# A nanobody against the serine face of an acyl carrier protein

The serine of the Asp-Ser-Leu motif, where acyl carrier proteins bear their phosphopantetheine arm, marked this site. The target was an Actinomycetes acyl carrier protein, and the binder a 122-residue nanobody. All structures and outcomes were predicted from modeled complexes, not measured.

Target: MATYDEILRELPQIINKVAGTPIGEITPDKALVNDLQIDSLSMVEIVLVAEDTFNVKIPDEDLKDLVTISEVAGYIEREQA

Starting nanobody: QVQLVESGGGLVQAGGSLRLSCAASGRTISTYLIGWFRQAPGKERDIVAAINESGSRAYYADSVKGRFTISRDNAKNTVYLQMNSLKPEDTAVYYCNARESEGGLRYALDSWGQGTQVTVSS

Computed backbone of the complex, before any changes:
Amino acid sequence: MATYDEILRELPQIINKVAGTPIGEITPDKALVNDLQIDSLSMVEIVLVAEDTFNVKIPDEDLKDLVTISEVAGYIEREQA
Amino acid sequence: QVQLVESGGGLVQAGGSLRLSCAASGRTISTYLIGWFRQAPGKERDIVAAINESGSRAYYADSVKGRFTISRDNAKNTVYLQMNSLKPEDTAVYYCNARESEGGLRYALDSWGQGTQVTVSS
């Protein structure tokens, strides 16, 4: 079971690999769409990789409410096992 | 540069099936994340399904889960969308698009093709 801090370290790696966003731009307060400009195709792959990595499900209806890196990380921590 | 052409659409009764093809030319698609999108008249273009480079991960929008299956055949340089249990609300023009997700730079297609029309009658 990953801690919030571990998730915050791993999420930027996933985003960088899938979308190419520089690691230095991916901070907890950044919005995935509005700040990091992640397109919808990259977004769905990022979510799938995160689900596999953390053994969690992130339904589309919940994802809509998750705007920032920190919000996604908080969701993952709460919904793990 | 990769070019994608959609085909396989048509008119089908509700409950029926269609298989869409997204044929690639110019480059192999083995390093590309590929997605299917759809747009009904007066609506925004929405992602329906996506498949990663190896085919090991697939995404489906909640509205199509259990009914649609995305797959890839790298030997034919083609991605498929198998659509089962079709509903009138699936009526739309279907498009494919791609991104290269590795290698440090992201490359997406600059424009959408004409797509392939799917019409589901009740």

Numbering is sequential along each chain, not by antibody convention. Each nanobody mutant was compared with the reference, the best design so far.

## CDR1 and CDR2 along the target helix

With leucine 33 to isoleucine, predicted affinity was far lower than the reference's. Leu33 had rested on target Leu41 and Glu45, whereas the mutant had no reliable pose. Branching nearer the backbone may have spoiled that fit.

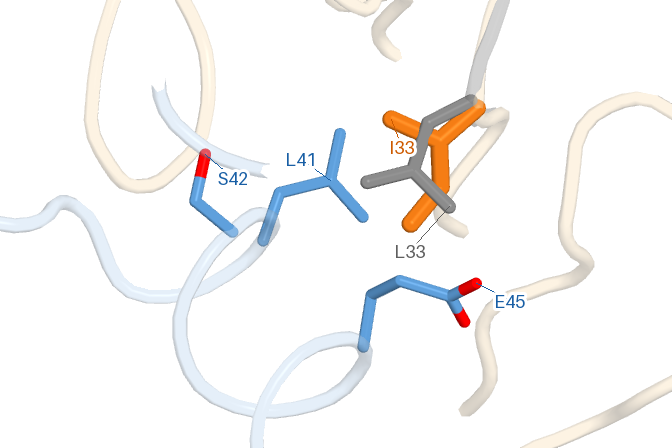
Leucine 33 to isoleucine, overlaid on the earlier pose near target Leu41, Ser42 and Glu45, with the old side chain gray, the new orange and target residues blue. The close-ups each come from a single predicted structure, whose polar contacts are dashed; the text counts only contacts that most of the models share.

Given arginine 57 to isoleucine, the model expected greatly diminished binding. Arg57 had lain against target Leu48 and Val49 and formed a salt bridge with Asp52. No dependable pose emerged, plausibly because isoleucine lacked both the reach and the charge.

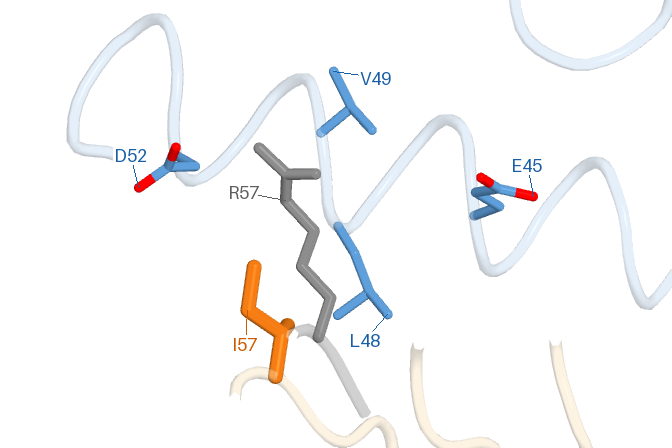
Arginine 57 to isoleucine near target Glu45, Leu48, Val49 and Asp52.

According to the model, alanine 50 to valine likely weakened binding. Ala50 had only grazed target Leu41 and Val44, and the mutant's placement was uncertain. There may have been little room for extra methyl groups.

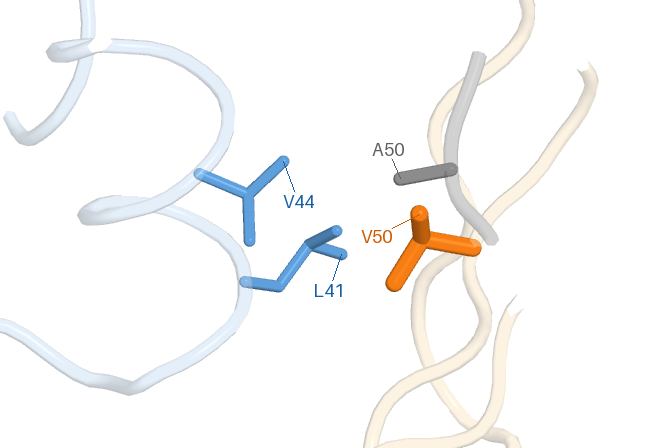
Alanine 50 to valine beside target Leu41 and Val44.

## CDR3 at the target loop and helix

With leucine 105 to aspartate, the mutant was expected to surpass the reference in binding, and it became the new reference. Neither side chain held a steady target contact, so the contacts did not explain the gain.

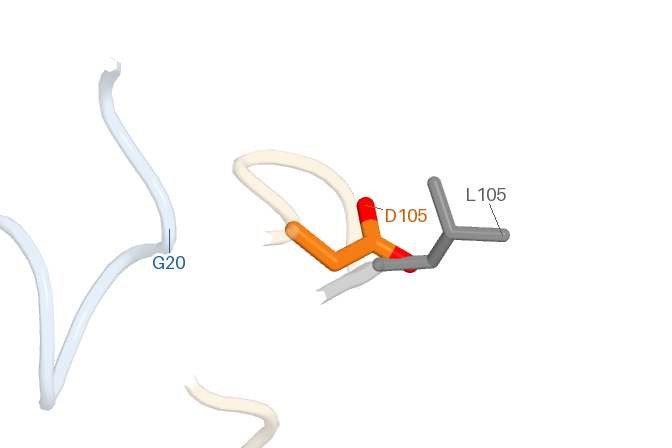
Leucine 105 to aspartate near target Gly20.

There was reason to expect that aspartate 105 to tyrosine left binding about the same. The ring settled on target Gly20, Thr21 and Pro22, and nanobody Phe37 reached target Ser40. More contact brought no clear advantage, and Asp105 stayed.

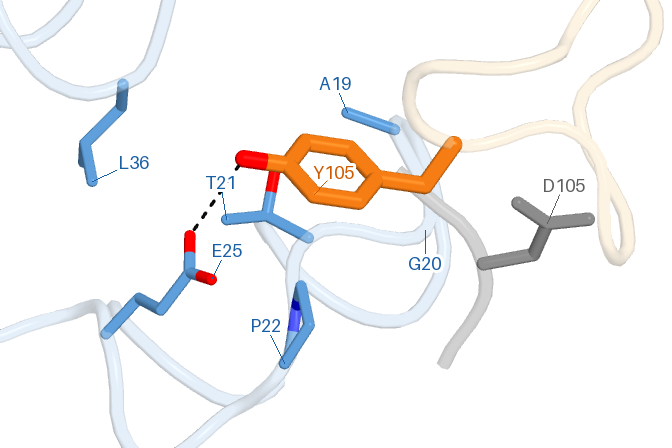
Aspartate 105 to tyrosine near target Gly20, Thr21 and Pro22, with the old binder overlaid on the new pose.

For asparagine 97 to tryptophan, predicted affinity fell sharply. Asn97 had just brushed target Leu41, and the mutant could not be placed reliably. The bulky indole probably crowded this spot.

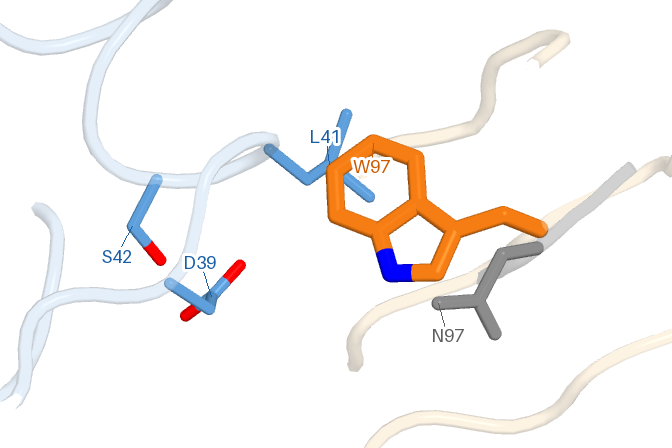
Asparagine 97 to tryptophan, overlaid on the earlier pose near target Asp39, Leu41 and Ser42.

## Around target Leu41 and Glu45

Given leucine 33 to phenylalanine, the model expected improved binding, and the mutation was kept. The ring retained target Leu41 and Glu45 and added Val44 and Leu48, suggesting that it covered the helix's hydrophobic face more fully than leucine or isoleucine could.

Nanobody Phe37 also met target Leu41, and Arg106 met target Ala19. Arg57 traded a salt bridge with target Glu45 for one with Glu51, while Asp62 lost its packing and backbone hydrogen bond with target Asp60.

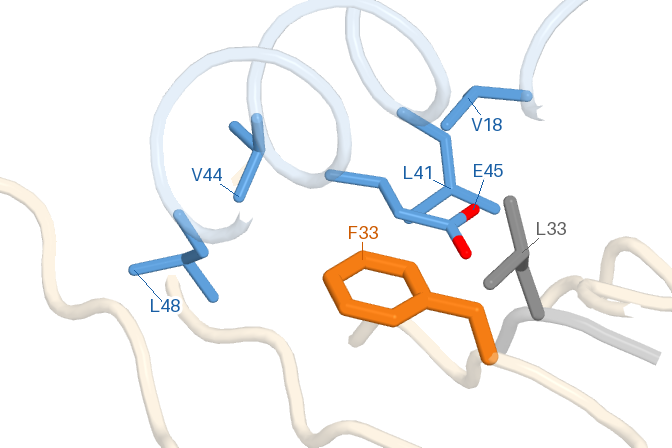
Leucine 33 to phenylalanine among target Leu41, Val44, Glu45 and Leu48.

The model suggested that isoleucine 34 to valine, arginine 99 to asparagine and glutamate 102 to tyrosine together enhanced binding. All three were carried forward. Asn99 kept the hydrogen bond to target Ser42 but gave up arginine's salt bridge with Asp39 and packing on Leu41. Positions 34 and 102 still only skimmed target Leu41 and Lys17, respectively. Nanobody Ser101 gained a hydrogen bond to target Glu45, which may have helped, but no single mutation could be credited.

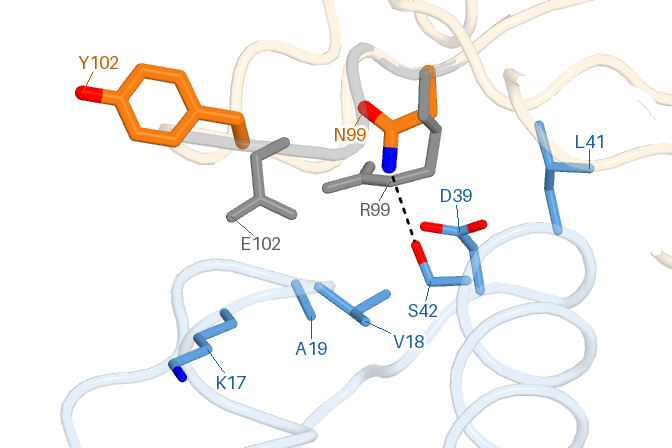
Arginine 99 to asparagine and glutamate 102 to tyrosine near target Lys17, Asp39, Leu41 and Ser42.

## The rim and center of the site

With glutamate 53 to histidine, tyrosine 102 to serine and arginine 106 to methionine, the mutant was expected to fall short of the reference in binding. His53 removed a like-charge pairing with target Glu45, and Ser102 lost the faint touch on target Lys17. Arg106 had packed against target Ala19 and hydrogen-bonded to its backbone, whereas Met106 barely reached it. These losses may have outweighed any relief of repulsion.

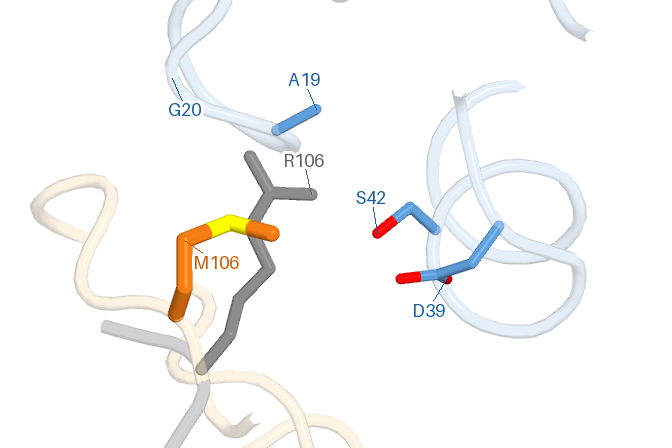
Arginine 106 to methionine near target Ala19 and Gly20.

There was reason to expect that serine 101 to tryptophan made binding much weaker. Ser101 had hydrogen-bonded to target Glu45, and the mutant found no convincing pose. A small polar side chain seemed to suit this space.

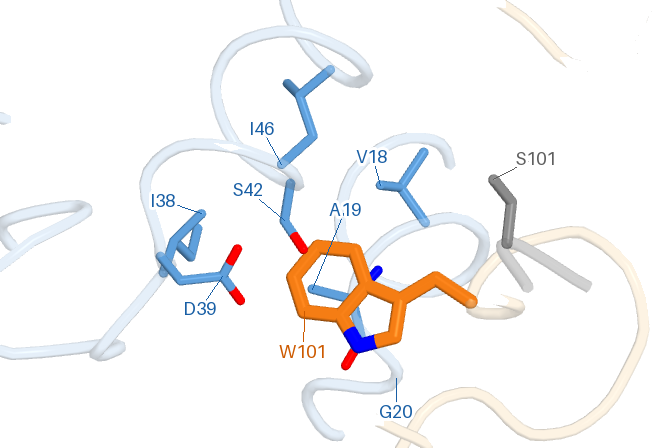
Serine 101 to tryptophan, overlaid on the earlier pose near target Val18, Ala19, Asp39 and Ser42.

For asparagine 97 to tyrosine, asparagine 99 to phenylalanine and serine 101 to asparagine, predicted affinity was far lower. The original residues had grazed target Leu41 and hydrogen-bonded to Ser42 and Glu45, respectively. No trustworthy pose remained, perhaps because three larger side chains overfilled the space.

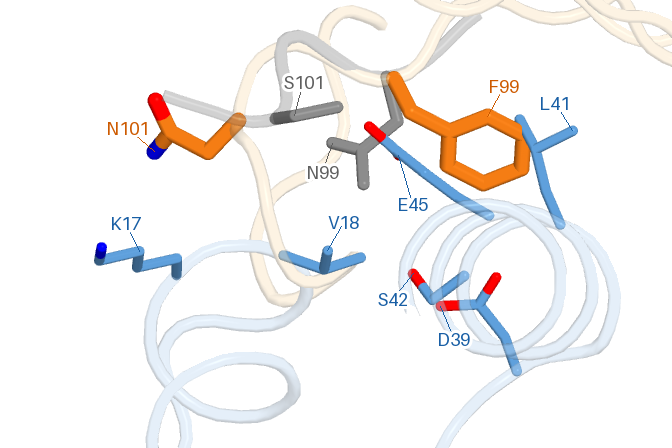
Asparagine 99 to phenylalanine and serine 101 to asparagine, overlaid on the earlier pose near target Leu41, Ser42 and Glu45.

Given glycine 35 to glutamate, alanine 58 to proline and serine 101 to leucine, the model expected severely diminished binding. Gly35 and Ala58 had lightly touched target Leu41 and Leu48, respectively, and the mutant's pose was unresolved. A charge beside Leu41, a constrained backbone or the loss of serine's hydroxyl could each have contributed.

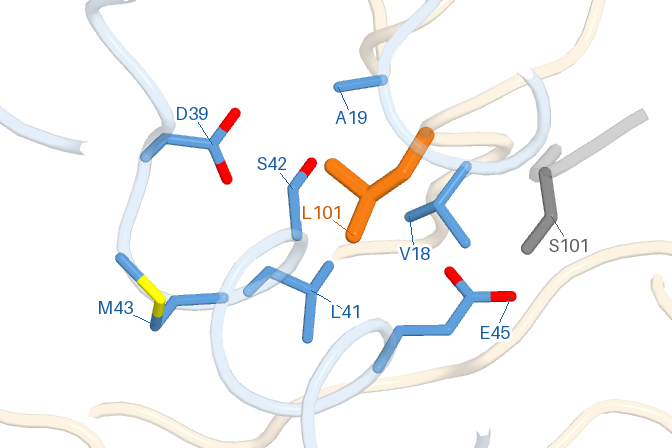
Serine 101 to leucine, overlaid on the earlier pose near target Val18, Ser42 and Glu45.

From what the model indicated, asparagine 99 to lysine, tyrosine 107 to proline and aspartate 110 to threonine likely enhanced binding. This mutant became the reference. Where Asn99 had hydrogen-bonded to target Ser42, Lys99 packed against it, formed a salt bridge with Glu45 and hydrogen-bonded to the Val18 backbone. Pro107 newly brushed target Ala19 and Gly20, while position 110 still made no steady contact.

Nanobody Ser101 switched its hydrogen bond from target Glu45 to the Val18 backbone, and Phe37 and Asn97 settled against target Ser40 and Leu41, respectively. Lysine's charge pairing was a plausible contributor, though it was never tested alone.

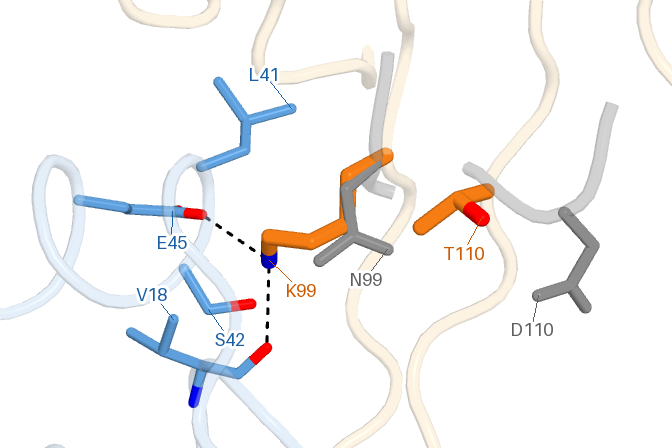
Asparagine 99 to lysine and aspartate 110 to threonine, shown with target Val18, Leu41, Ser42 and Glu45.

## The helix face and the neighboring loop

With phenylalanine 33 to alanine, the mutant was expected to bind far less well than the reference. Ala33 kept target Glu45 but lost Leu41, Val44 and Leu48. Nanobody Arg57 also lost its salt bridge with target Glu51, and Asn97 its packing on target Leu41. The ring apparently supported neighboring contacts as well as its own.

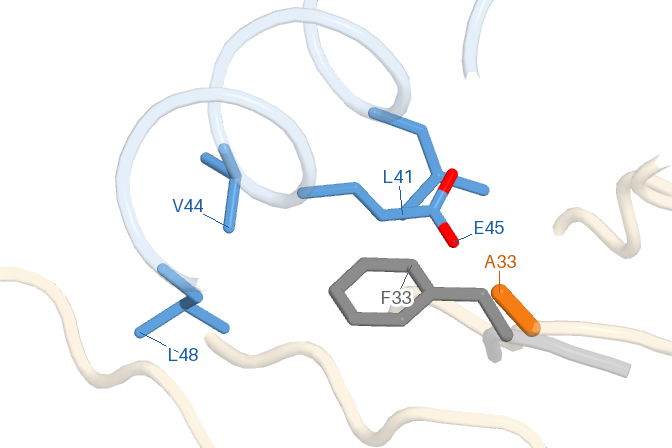
Phenylalanine 33 to alanine among target Leu41, Val44, Glu45 and Leu48.

There was reason to expect that arginine 57 to tryptophan, tyrosine 59 to methionine and asparagine 97 to phenylalanine greatly weakened binding. Arg57 had paired with target Glu51 and Asp52, Tyr59 had packed on Val44 and hydrogen-bonded to Asp60, and Asn97 had rested on Leu41. The mutant had no reliable pose, in keeping with the earlier results of removing charge at 57 or adding bulk at 97.

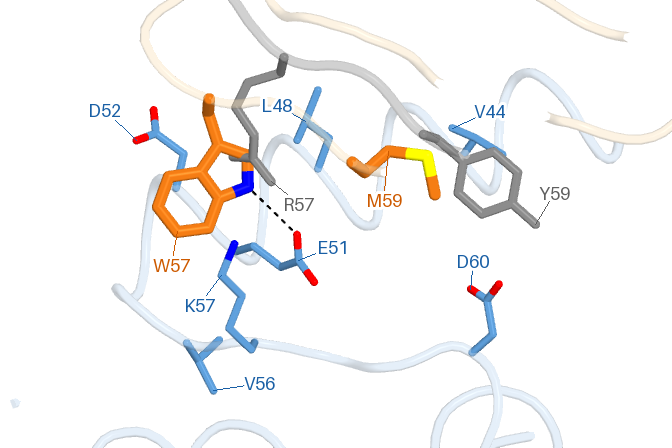
Arginine 57 to tryptophan and tyrosine 59 to methionine near target Val44, Glu51, Asp52 and Asp60.

For tyrosine 102 to phenylalanine, arginine 106 to isoleucine and proline 107 to glutamate, predicted affinity was lower. Ile106 packed more closely on target Ala19 and Gly20 than arginine had, and Lys99 reached target Leu41, but positions 102 and 107 lost their light contacts. Nanobody Phe37, Asn97 and Ser101 let go of target Ser40, Leu41 and Val18, respectively, suggesting that CDR3 had shifted unfavorably.

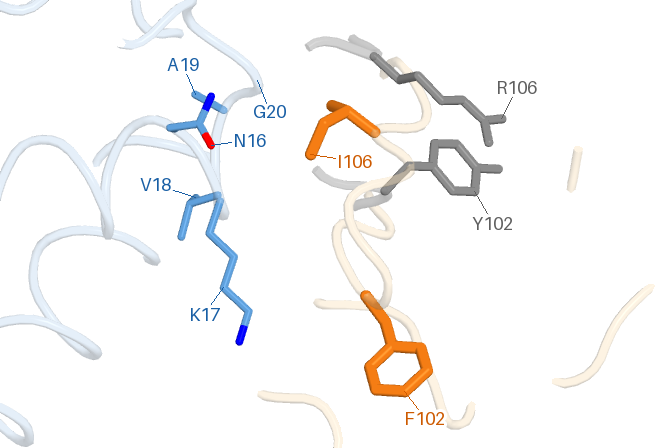
Arginine 106 to isoleucine and tyrosine 102 to phenylalanine near target Lys17, Ala19 and Gly20, with the old binder overlaid on the new pose.

## The whole interface

The best design was the mutant that introduced Lys99, Pro107 and Thr110, and it also carried Phe33, Val34, Tyr102 and Asp105. Its interface was confidently modeled, and its predicted binding far exceeded the starting nanobody's.

Final nanobody: QVQLVESGGGLVQAGGSLRLSCAASGRTISTYFVGWFRQAPGKERDIVAAINESGSRAYYADSVKGRFTISRDNAKNTVYLQMNSLKPEDTAVYYCNAKESYGGDRPALTSWGQGTQVTVSS

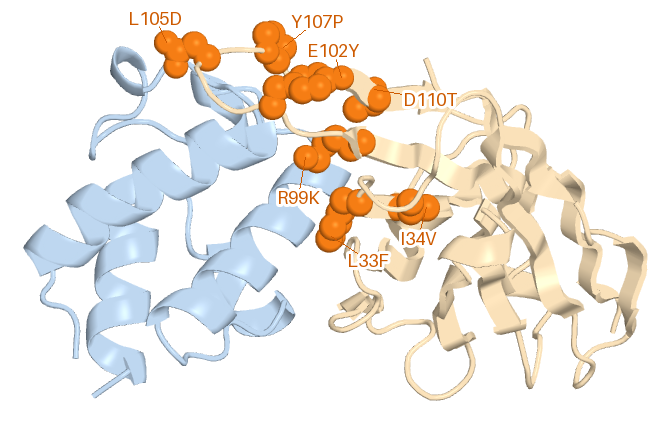
The final complex, with the target pale blue, the binder pale orange and side chains that differ from the start as orange spheres.

The predictions favored hydrophobic cover for target Leu41, Val44 and Leu48, centered on nanobody Phe33 and flanked by Phe37, Ile47 and Tyr59. Long, positive side chains suited the adjacent acids, with Arg57 meeting target Glu51 and Asp52, and Lys99 meeting Glu45. Polar groups completed the final model: Tyr59 hydrogen-bonded to target Asp60, Ser101 to the Val18 backbone, and Asp105 to Asn16 and the Ile23 backbone.

The predictions disfavored alanine or isoleucine at nanobody position 33, uncharged hydrophobic residues at 57, valine at 50, aromatic rings at 97 and anything larger than serine at 101, although several of these were tested only in combination.